# Mutating a minibinder against a Burkholderiales peptidylprolyl isomerase

The target is a peptidylprolyl isomerase from Burkholderiales.

Target sequence: MRHRIQCPRAAAACTAAVLLCACTSTSPQVTDDEVRREYDRVVAQAYSGKEYDVRHILVQTRGQAEAGLRRIKSGEPFAQVAMDLSADPGSNQNGGELGWILPDHFVPEFSRAMVSLDPSGMTAEPVPTRFGWHIIEVTRVRNPSPPPFDEVKDRLAERLRQGKARSPANVPR

Starting binder: EEEDEEFEVDEEFLGKYFGEEFLEKVRKKLKENEKKGKKKGKLTLKEFQEVFKDHPLYGEMDRSSMRVFLLRYFLSR

Here is the predicted structure of the unmutated complex.
Amino acid sequence: MRHRIQCPRAAAACTAAVLLCACTSTSPQVTDDEVRREYDRVVAQAYSGKEYDVRHILVQTRGQAEAGLRRIKSGEPFAQVAMDLSADPGSNQNGGELGWILPDHFVPEFSRAMVSLDPSGMTAEPVPTRFGWHIIEVTRVRNPSPPPFDEVKDRLAERLRQGKARSPANVPR
Amino acid sequence: EEEDEEFEVDEEFLGKYFGEEFLEKVRKKLKENEKKGKKKGKLTLKEFQEVFKDHPLYGEMDRSSMRVFLLRYFLSR
């Protein structure tokens, strides 16, 4: 004959052991609320503005940039002119593509020209920076699309734990 | 030294956005860190700023902007 399960008394003993460990520990812990708040903070900082799908051509002189603009305006594909002329090794072999970027990622002169363009727009005149002269095209603009919380919550929690463990006693900032 | 935030390095991402020259600088720094016994495959925020400082587009990111940039990558993986 099956007797009553005695789990409640064993559970109480286990609870007391857990409570004892909790009472003696000051180690950092990360709650679900802390992880959610950090996610919201990062999204507010990193996903607060529009994102720009951008191509560019970097050349050394204004005259070179003006020649590149004339080629594009006459019907040559932007990507071909970028491959022919651009001095930016990070993008020239990919048709000048920089991908989806934020305004704060780049030097101010570039960023100001970029955000002034409509989708599918290109700079009417070469844009100077300390690196040379740019032709900039914005192909698309989108609202930010952060990854869903559930996809990143475990990694974010681990990152928060590591931050607390590094400086639990030294840095209440 | 360990005061600074660490970020994992993804060579496919860095090669795509920054080119092979900057990727080689990252690899060199990672090898130096492994010789010092630091965690494999990570750079600190300061180390990322050092590698990027000469980049023709990203080289003027301050620490806060670099952190935001790296966090977007971290969250997008």

Every structure and outcome here reflects how a prediction model sees the interface, and none comes from a laboratory measurement.

## 1. Y17K

Basically, Y17K pushes predicted binding sharply upward from the starting design. In the binder's first helix, tyrosine only grazes target L98, whereas lysine hydrogen-bonds to that residue's backbone. A flexible chain ending in an amine may reach a carbonyl that the rigid ring cannot. Elsewhere, binder S65 meets target D104, and binder R67 hydrogen-bonds to target Q45. This mutant becomes the reference, the best design so far, on which the next is built and against which it is judged.

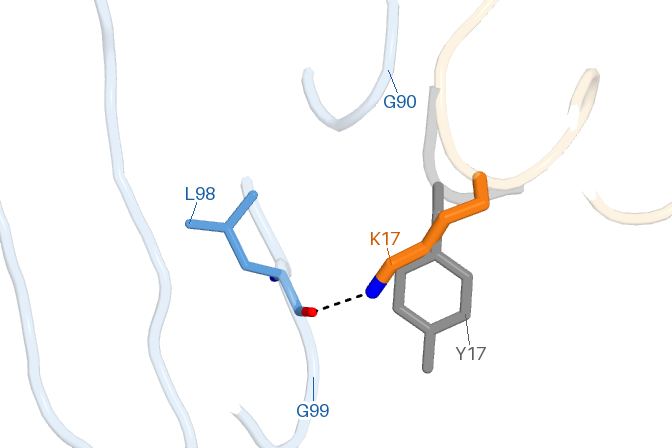
Y17K beside target G90, L98 and G99, with the old side chain gray, the new one orange and target residues blue. The close-ups each come from a single predicted structure, whose polar contacts are dashed; the discussion ignores those that don't recur across predictions.

## 2. L75I

Here is the call for L75I: predicted binding is down. Leucine, in the binder's fourth helix, nestles among target V42, Y47, P147, V152 and L156. Isoleucine keeps only V42 and P147 of these, though its backbone gains a hydrogen bond to target R155. Both side chains are equal in size, so branching nearer the backbone probably fits this hydrophobic patch less well. L75 stays.

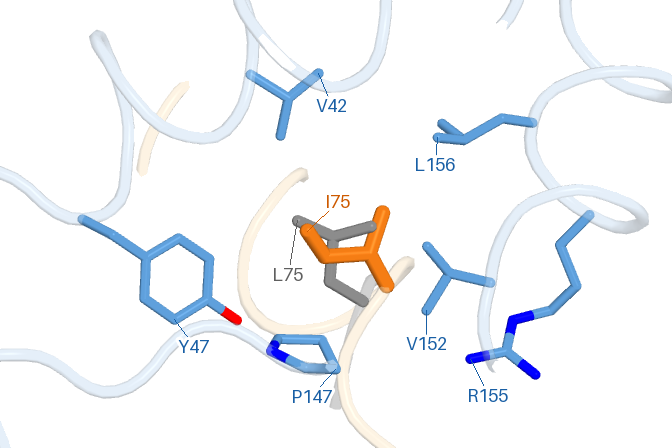
L75I among target V42, Y47, P147, V152, R155 and L156.

## 3. E60D and S65Q

Together, E60D and S65Q make modelled binding stronger. At binder loop position 60, the shorter aspartate keeps the salt bridge to target R130 and no longer lies close to the negative charge of target E109. In the fourth helix, the longer Q65 adds a hydrogen bond to the backbone of target D104. Less repulsion, the added bond or both could account for the gain. Both mutations enter the reference.

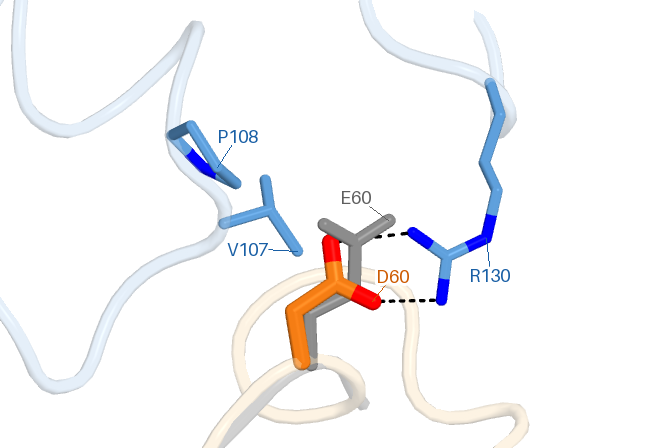
E60D with target V107, P108 and R130.

## 4. E3Q and F74N

Modeling suggests that, with E3Q and F74N, the binder loses a great deal of affinity. Near its N-terminus, neutral Q3 still touches target R166 but gives up the salt bridge. In the fourth helix, the ring of F74 lies against target R155 and R159, which the small, polar asparagine hardly reaches. Either loss could matter, and neither mutation is kept.

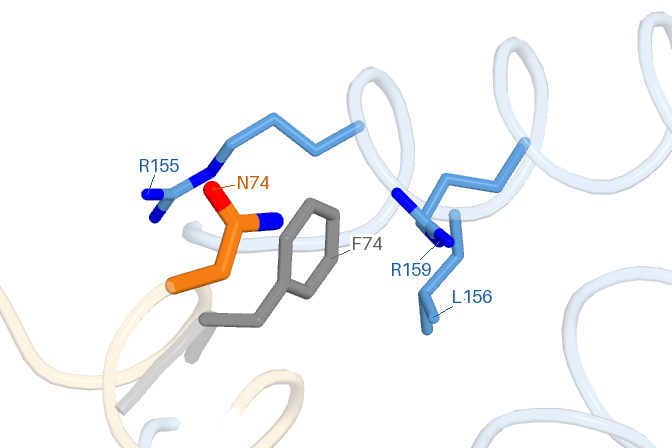
F74N with target R155, L156 and R159.

## 5. R77Q

Carrying R77Q, the binder forms a predicted interaction that roughly matches that of the reference. Its last residue only skims target R155, whether as arginine or glutamine, so the charge seems to matter little. The reference is unchanged.

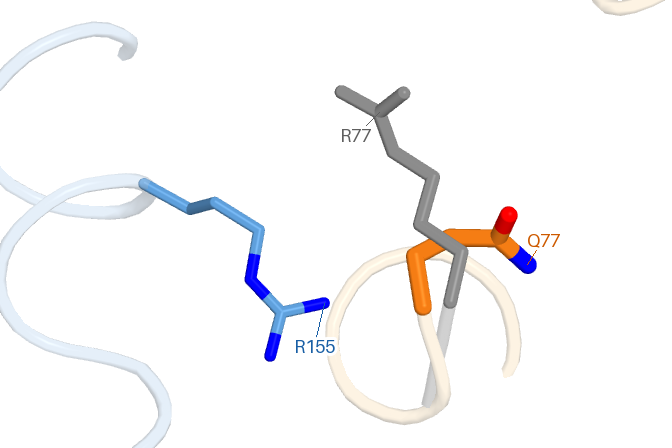
R77Q beside target R155.

## 6. G59A

G59A appears beneficial to computed binding. Glycine, in the binder loop before the fourth helix, makes only glancing contact with target V107 and R130. Alanine rests against target F131. Its methyl group plausibly adds hydrophobic contact and may also restrain the loop. A59 joins the reference.

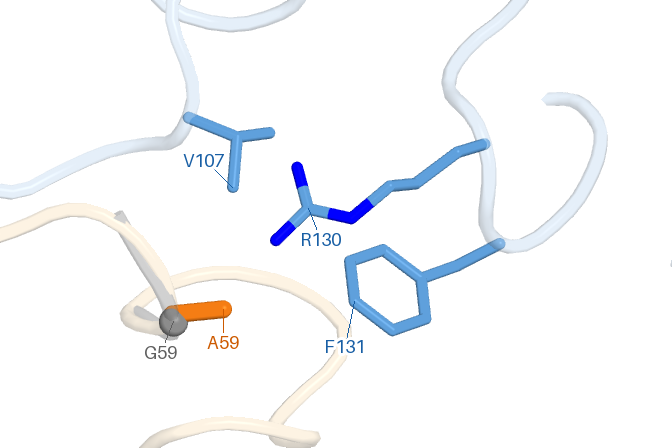
G59A with target V107, R130 and F131.

## 7. D4E, P56V, L57I and D60N

Basically, D4E, P56V, L57I and D60N push predicted binding steeply downward. All lie in binder loops. L57 sits among target H56, L98, F106 and F110 and makes a backbone-to-backbone hydrogen bond with target V107; isoleucine loses that bond and the H56 contact. N60 reduces the salt bridge with target R130 to a hydrogen bond, and binder A59 leaves target F131.

V56 adds contact with target D88 but lacks proline's rigidity, while the E4 backbone bonds to target R166. A less well seated loop is a reasonable explanation, though no single mutation can be blamed. All are discarded.

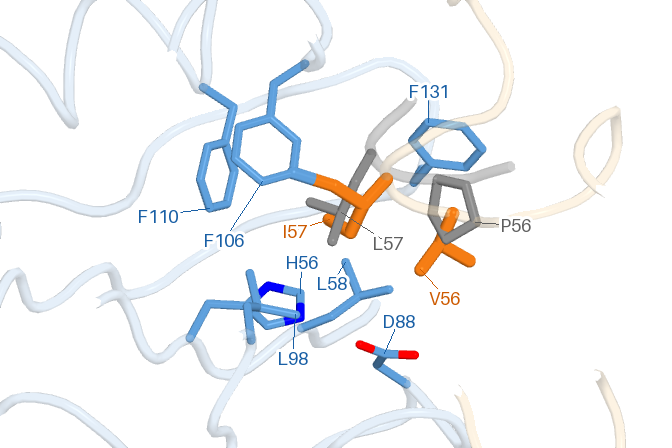
L57I and P56V with target H56, L58, D88, L98, F106, F110 and F131.

## 8. E6H, L71F, R72W and Y73N

Here is the call for E6H, L71F, R72W and Y73N: modelled binding is far down. In the binder's fourth helix, R72 forms a salt bridge with target E51 and hydrogen-bonds to the backbones of target A46 and W100. Tryptophan reaches target S145 and P147 but supplies none of those polar links.

Next door, F71 adds contact with target Y39 and P147, and N73 gives up a faint touch on target L98 and I101. In the first strand, H6 loses the backbone bond to target R159. Added aromatic surface apparently cannot offset these combined losses. The reference stands.

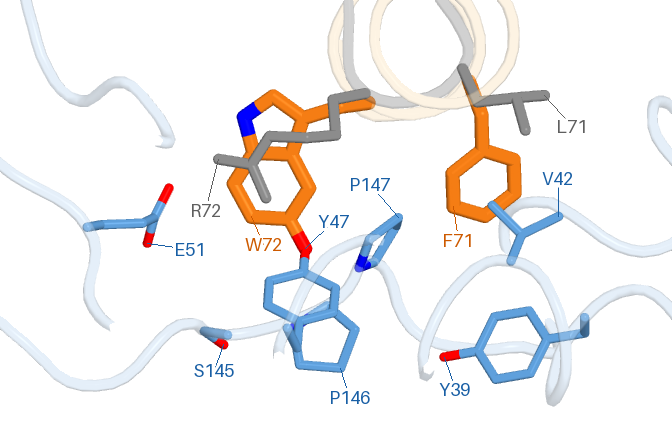
R72W and L71F with target residues including Y39, V42, Y47, E51 and P147.

## 9. T44S

T44S makes predicted binding essentially no different. Neither threonine nor serine at this site in the binder's second strand has lasting contact with the target, which fits the outcome. T44 is retained.

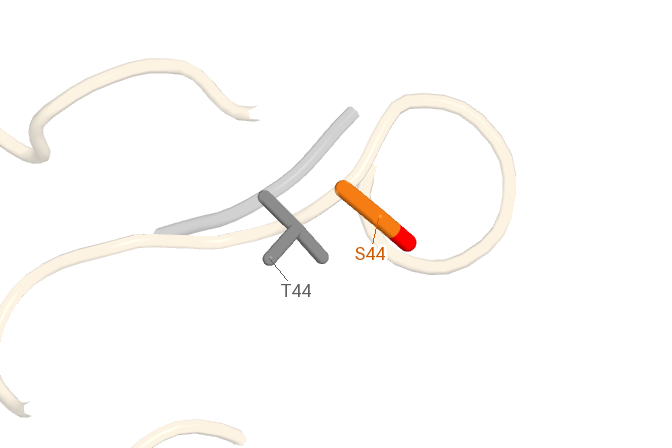
T44S, with no target residue near enough to draw.

## 10. E6V, E12D, K39E and L45V

Modeling suggests that, with E6V, E12D, K39E and L45V, the binder gains affinity. In a binder loop, K39 only brushes target R166, while the oppositely charged E39 forms a salt bridge with it. V6 preserves the backbone hydrogen bond to target R159. Binder positions 12 and 45, in the first and third helices, have no persistent target contact before or after.

The charge reversal is the most visible explanation, but it is not tested alone, and binder K42 also brings a positive charge near target R166. The whole set is carried forward.

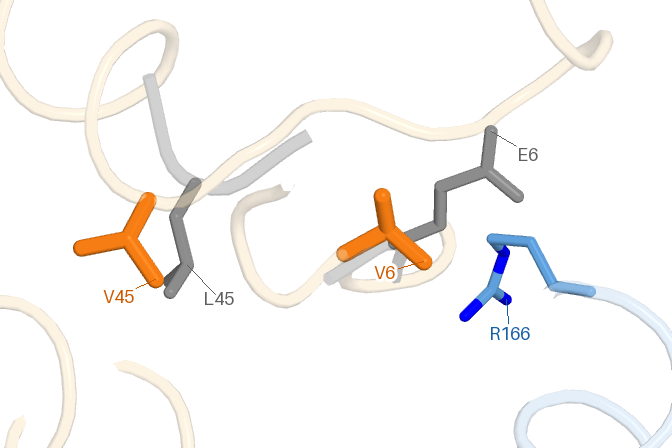
E6V and L45V, with target R166.

## 11. R77M

Carrying R77M, the binder is expected to hold the target about as well as the reference does. The terminal R77 now hydrogen-bonds through its backbone to target R155. Methionine loses this bond, but the backbone of binder F74 picks one up, perhaps compensating. R77 remains.

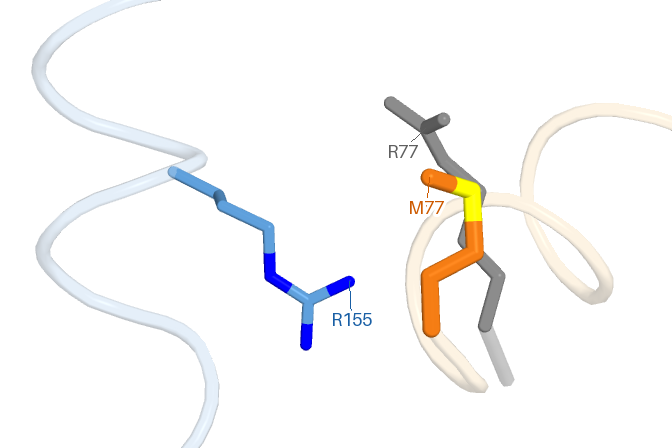
R77M beside target R155.

## 12. E5D, F7W, Y58F and A59F

The combination of E5D, F7W, Y58F and A59F appears highly detrimental to predicted binding. Near the binder's N-terminus, D5 keeps its salt bridge to target R159 but no longer lies snugly against it, while W7 maintains contact there.

In the loop before the fourth helix, F58 trades target F106 for H105, and F59 touches target V107 as well as F131. Binder P56 loses target L58. A ring in place of the methyl at 59 may displace its neighbours, although the other mutations could contribute. None is kept.

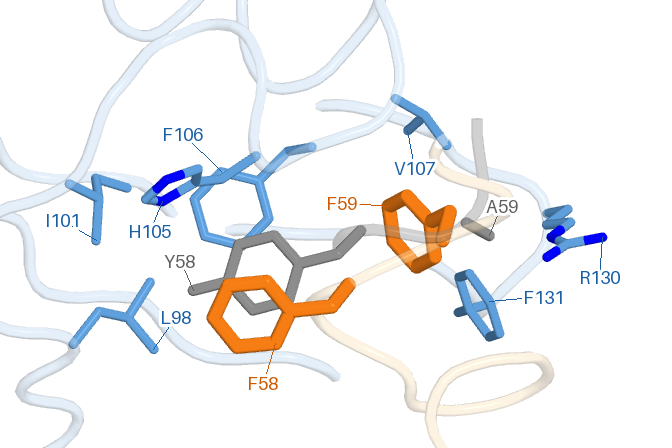
A59F and Y58F with target residues including H105, F106, V107 and F131.

## 13. E39A, Y58S, M61Y and F69I

Basically, E39A, Y58S, M61Y and F69I push computed binding far downward. In the binder's loops, A39 forfeits the salt bridge to target R166, S58 loses target F106, and Y61 scarcely meets target H105, where methionine sits closely. I69, in the fourth helix, still contacts that histidine. The whole binder shifts, and its K17 loses the bond to target L98, so the cause is hard to localize. The reference does not change.

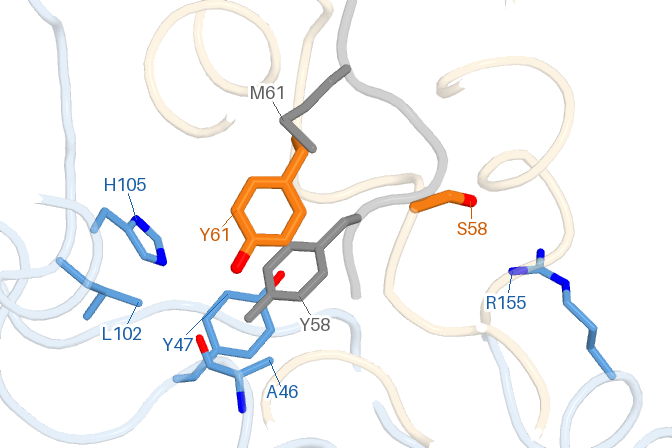
M61Y and Y58S, with the old binder laid onto the new pose, near target A46, Y47, L102, H105 and R155.

## 14. R77Q

Here is the call for R77Q on the present reference: predicted binding is about flat. As with methionine, the backbone hydrogen bond to target R155 passes from the binder's last residue to its F74. The terminal side chain again seems unimportant, and the mutation is not adopted.

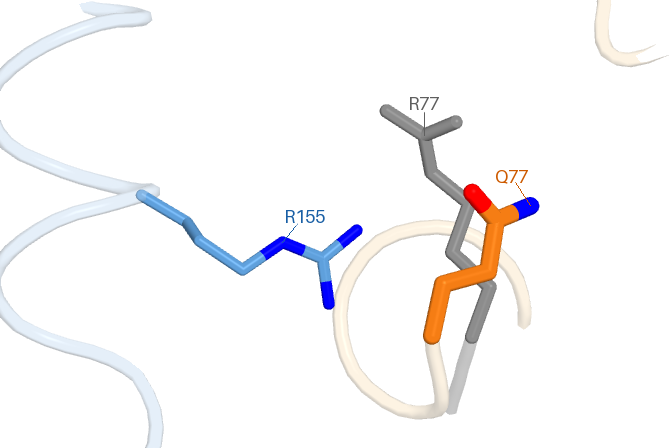
R77Q next to target R155.

## 15. F18M

F18M makes modelled binding weaker. Both side chains, in the binder's first helix, only graze target G90, so the contacts do not explain the drop. The ring might support the binder's own fold. F18 stays.

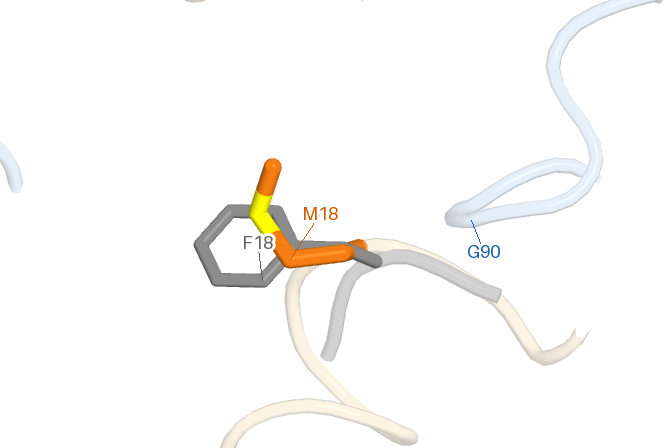
F18M near target G90.

## 16. F74L

Modeling suggests that, with F74L, the binder loses much of its affinity. Leucine in the fourth helix still lies against target R159 and gains a backbone hydrogen bond to target R155, but lacks the ring's close fit against R155. Farther away, binder D60 loses target P108. Hydrophobicity alone seems insufficient here: arginines favor flat aromatic faces, a reading that also fits the mutant containing F74N. F74 is kept.

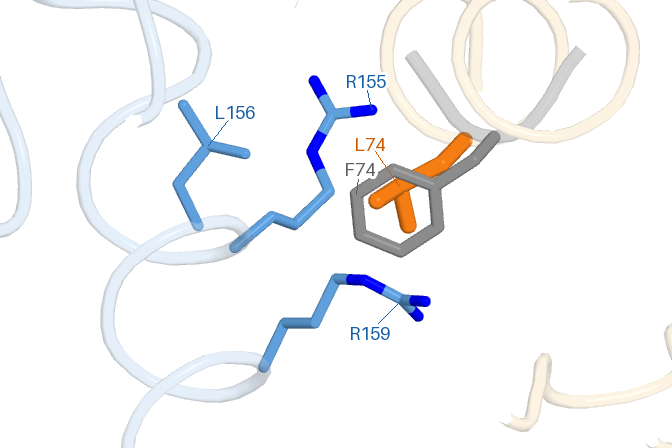
F74L with target R155, L156 and R159.

## The final design and what the target favors

The best design is mutant 10, which carries E6V, E12D, Y17K, K39E, L45V, G59A, E60D and S65Q. It is predicted to bind far better than the start, and its interface is modelled with confidence.

Final binder: EEEDEVFEVDEDFLGKKFGEEFLEKVRKKLKENEKKGKEKGKLTVKEFQEVFKDHPLYADMDRSQMRVFLLRYFLSR

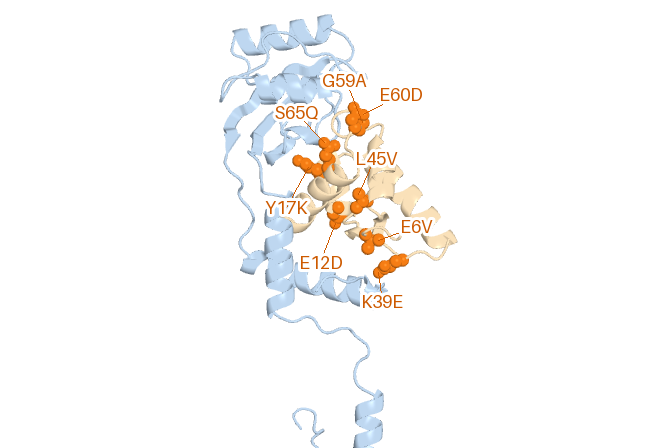
The final complex, with the target pale blue, the binder pale orange and side chains that differ from the start as orange spheres.

The clearest lessons come from single mutations. The predictions favor lysine at binder position 17 to reach the backbone of target L98, and a small alanine at 59 against target F131. They also favor phenylalanine at 74 against target R155 and R159, and leucine at 75 in the hydrophobic patch around target V42, V152 and L156. Binder F18 is preferred to methionine for unclear reasons, while positions 44 and 77 tolerate the changes tried.

Grouped mutations give less certain support to acidic residues at binder positions 39 and 60, facing target R166 and R130, to glutamine at 65 near target D104, and to arginine at 72 facing target E51. They also suggest preserving binder P56, L57, Y58 and M61 against the largely hydrophobic and aromatic surface around target L58, H105, F106 and F110. Overall, the predictions favor avoiding lost salt bridges, bulk at 59, removal of the ring at 74, and isoleucine where leucine already fits.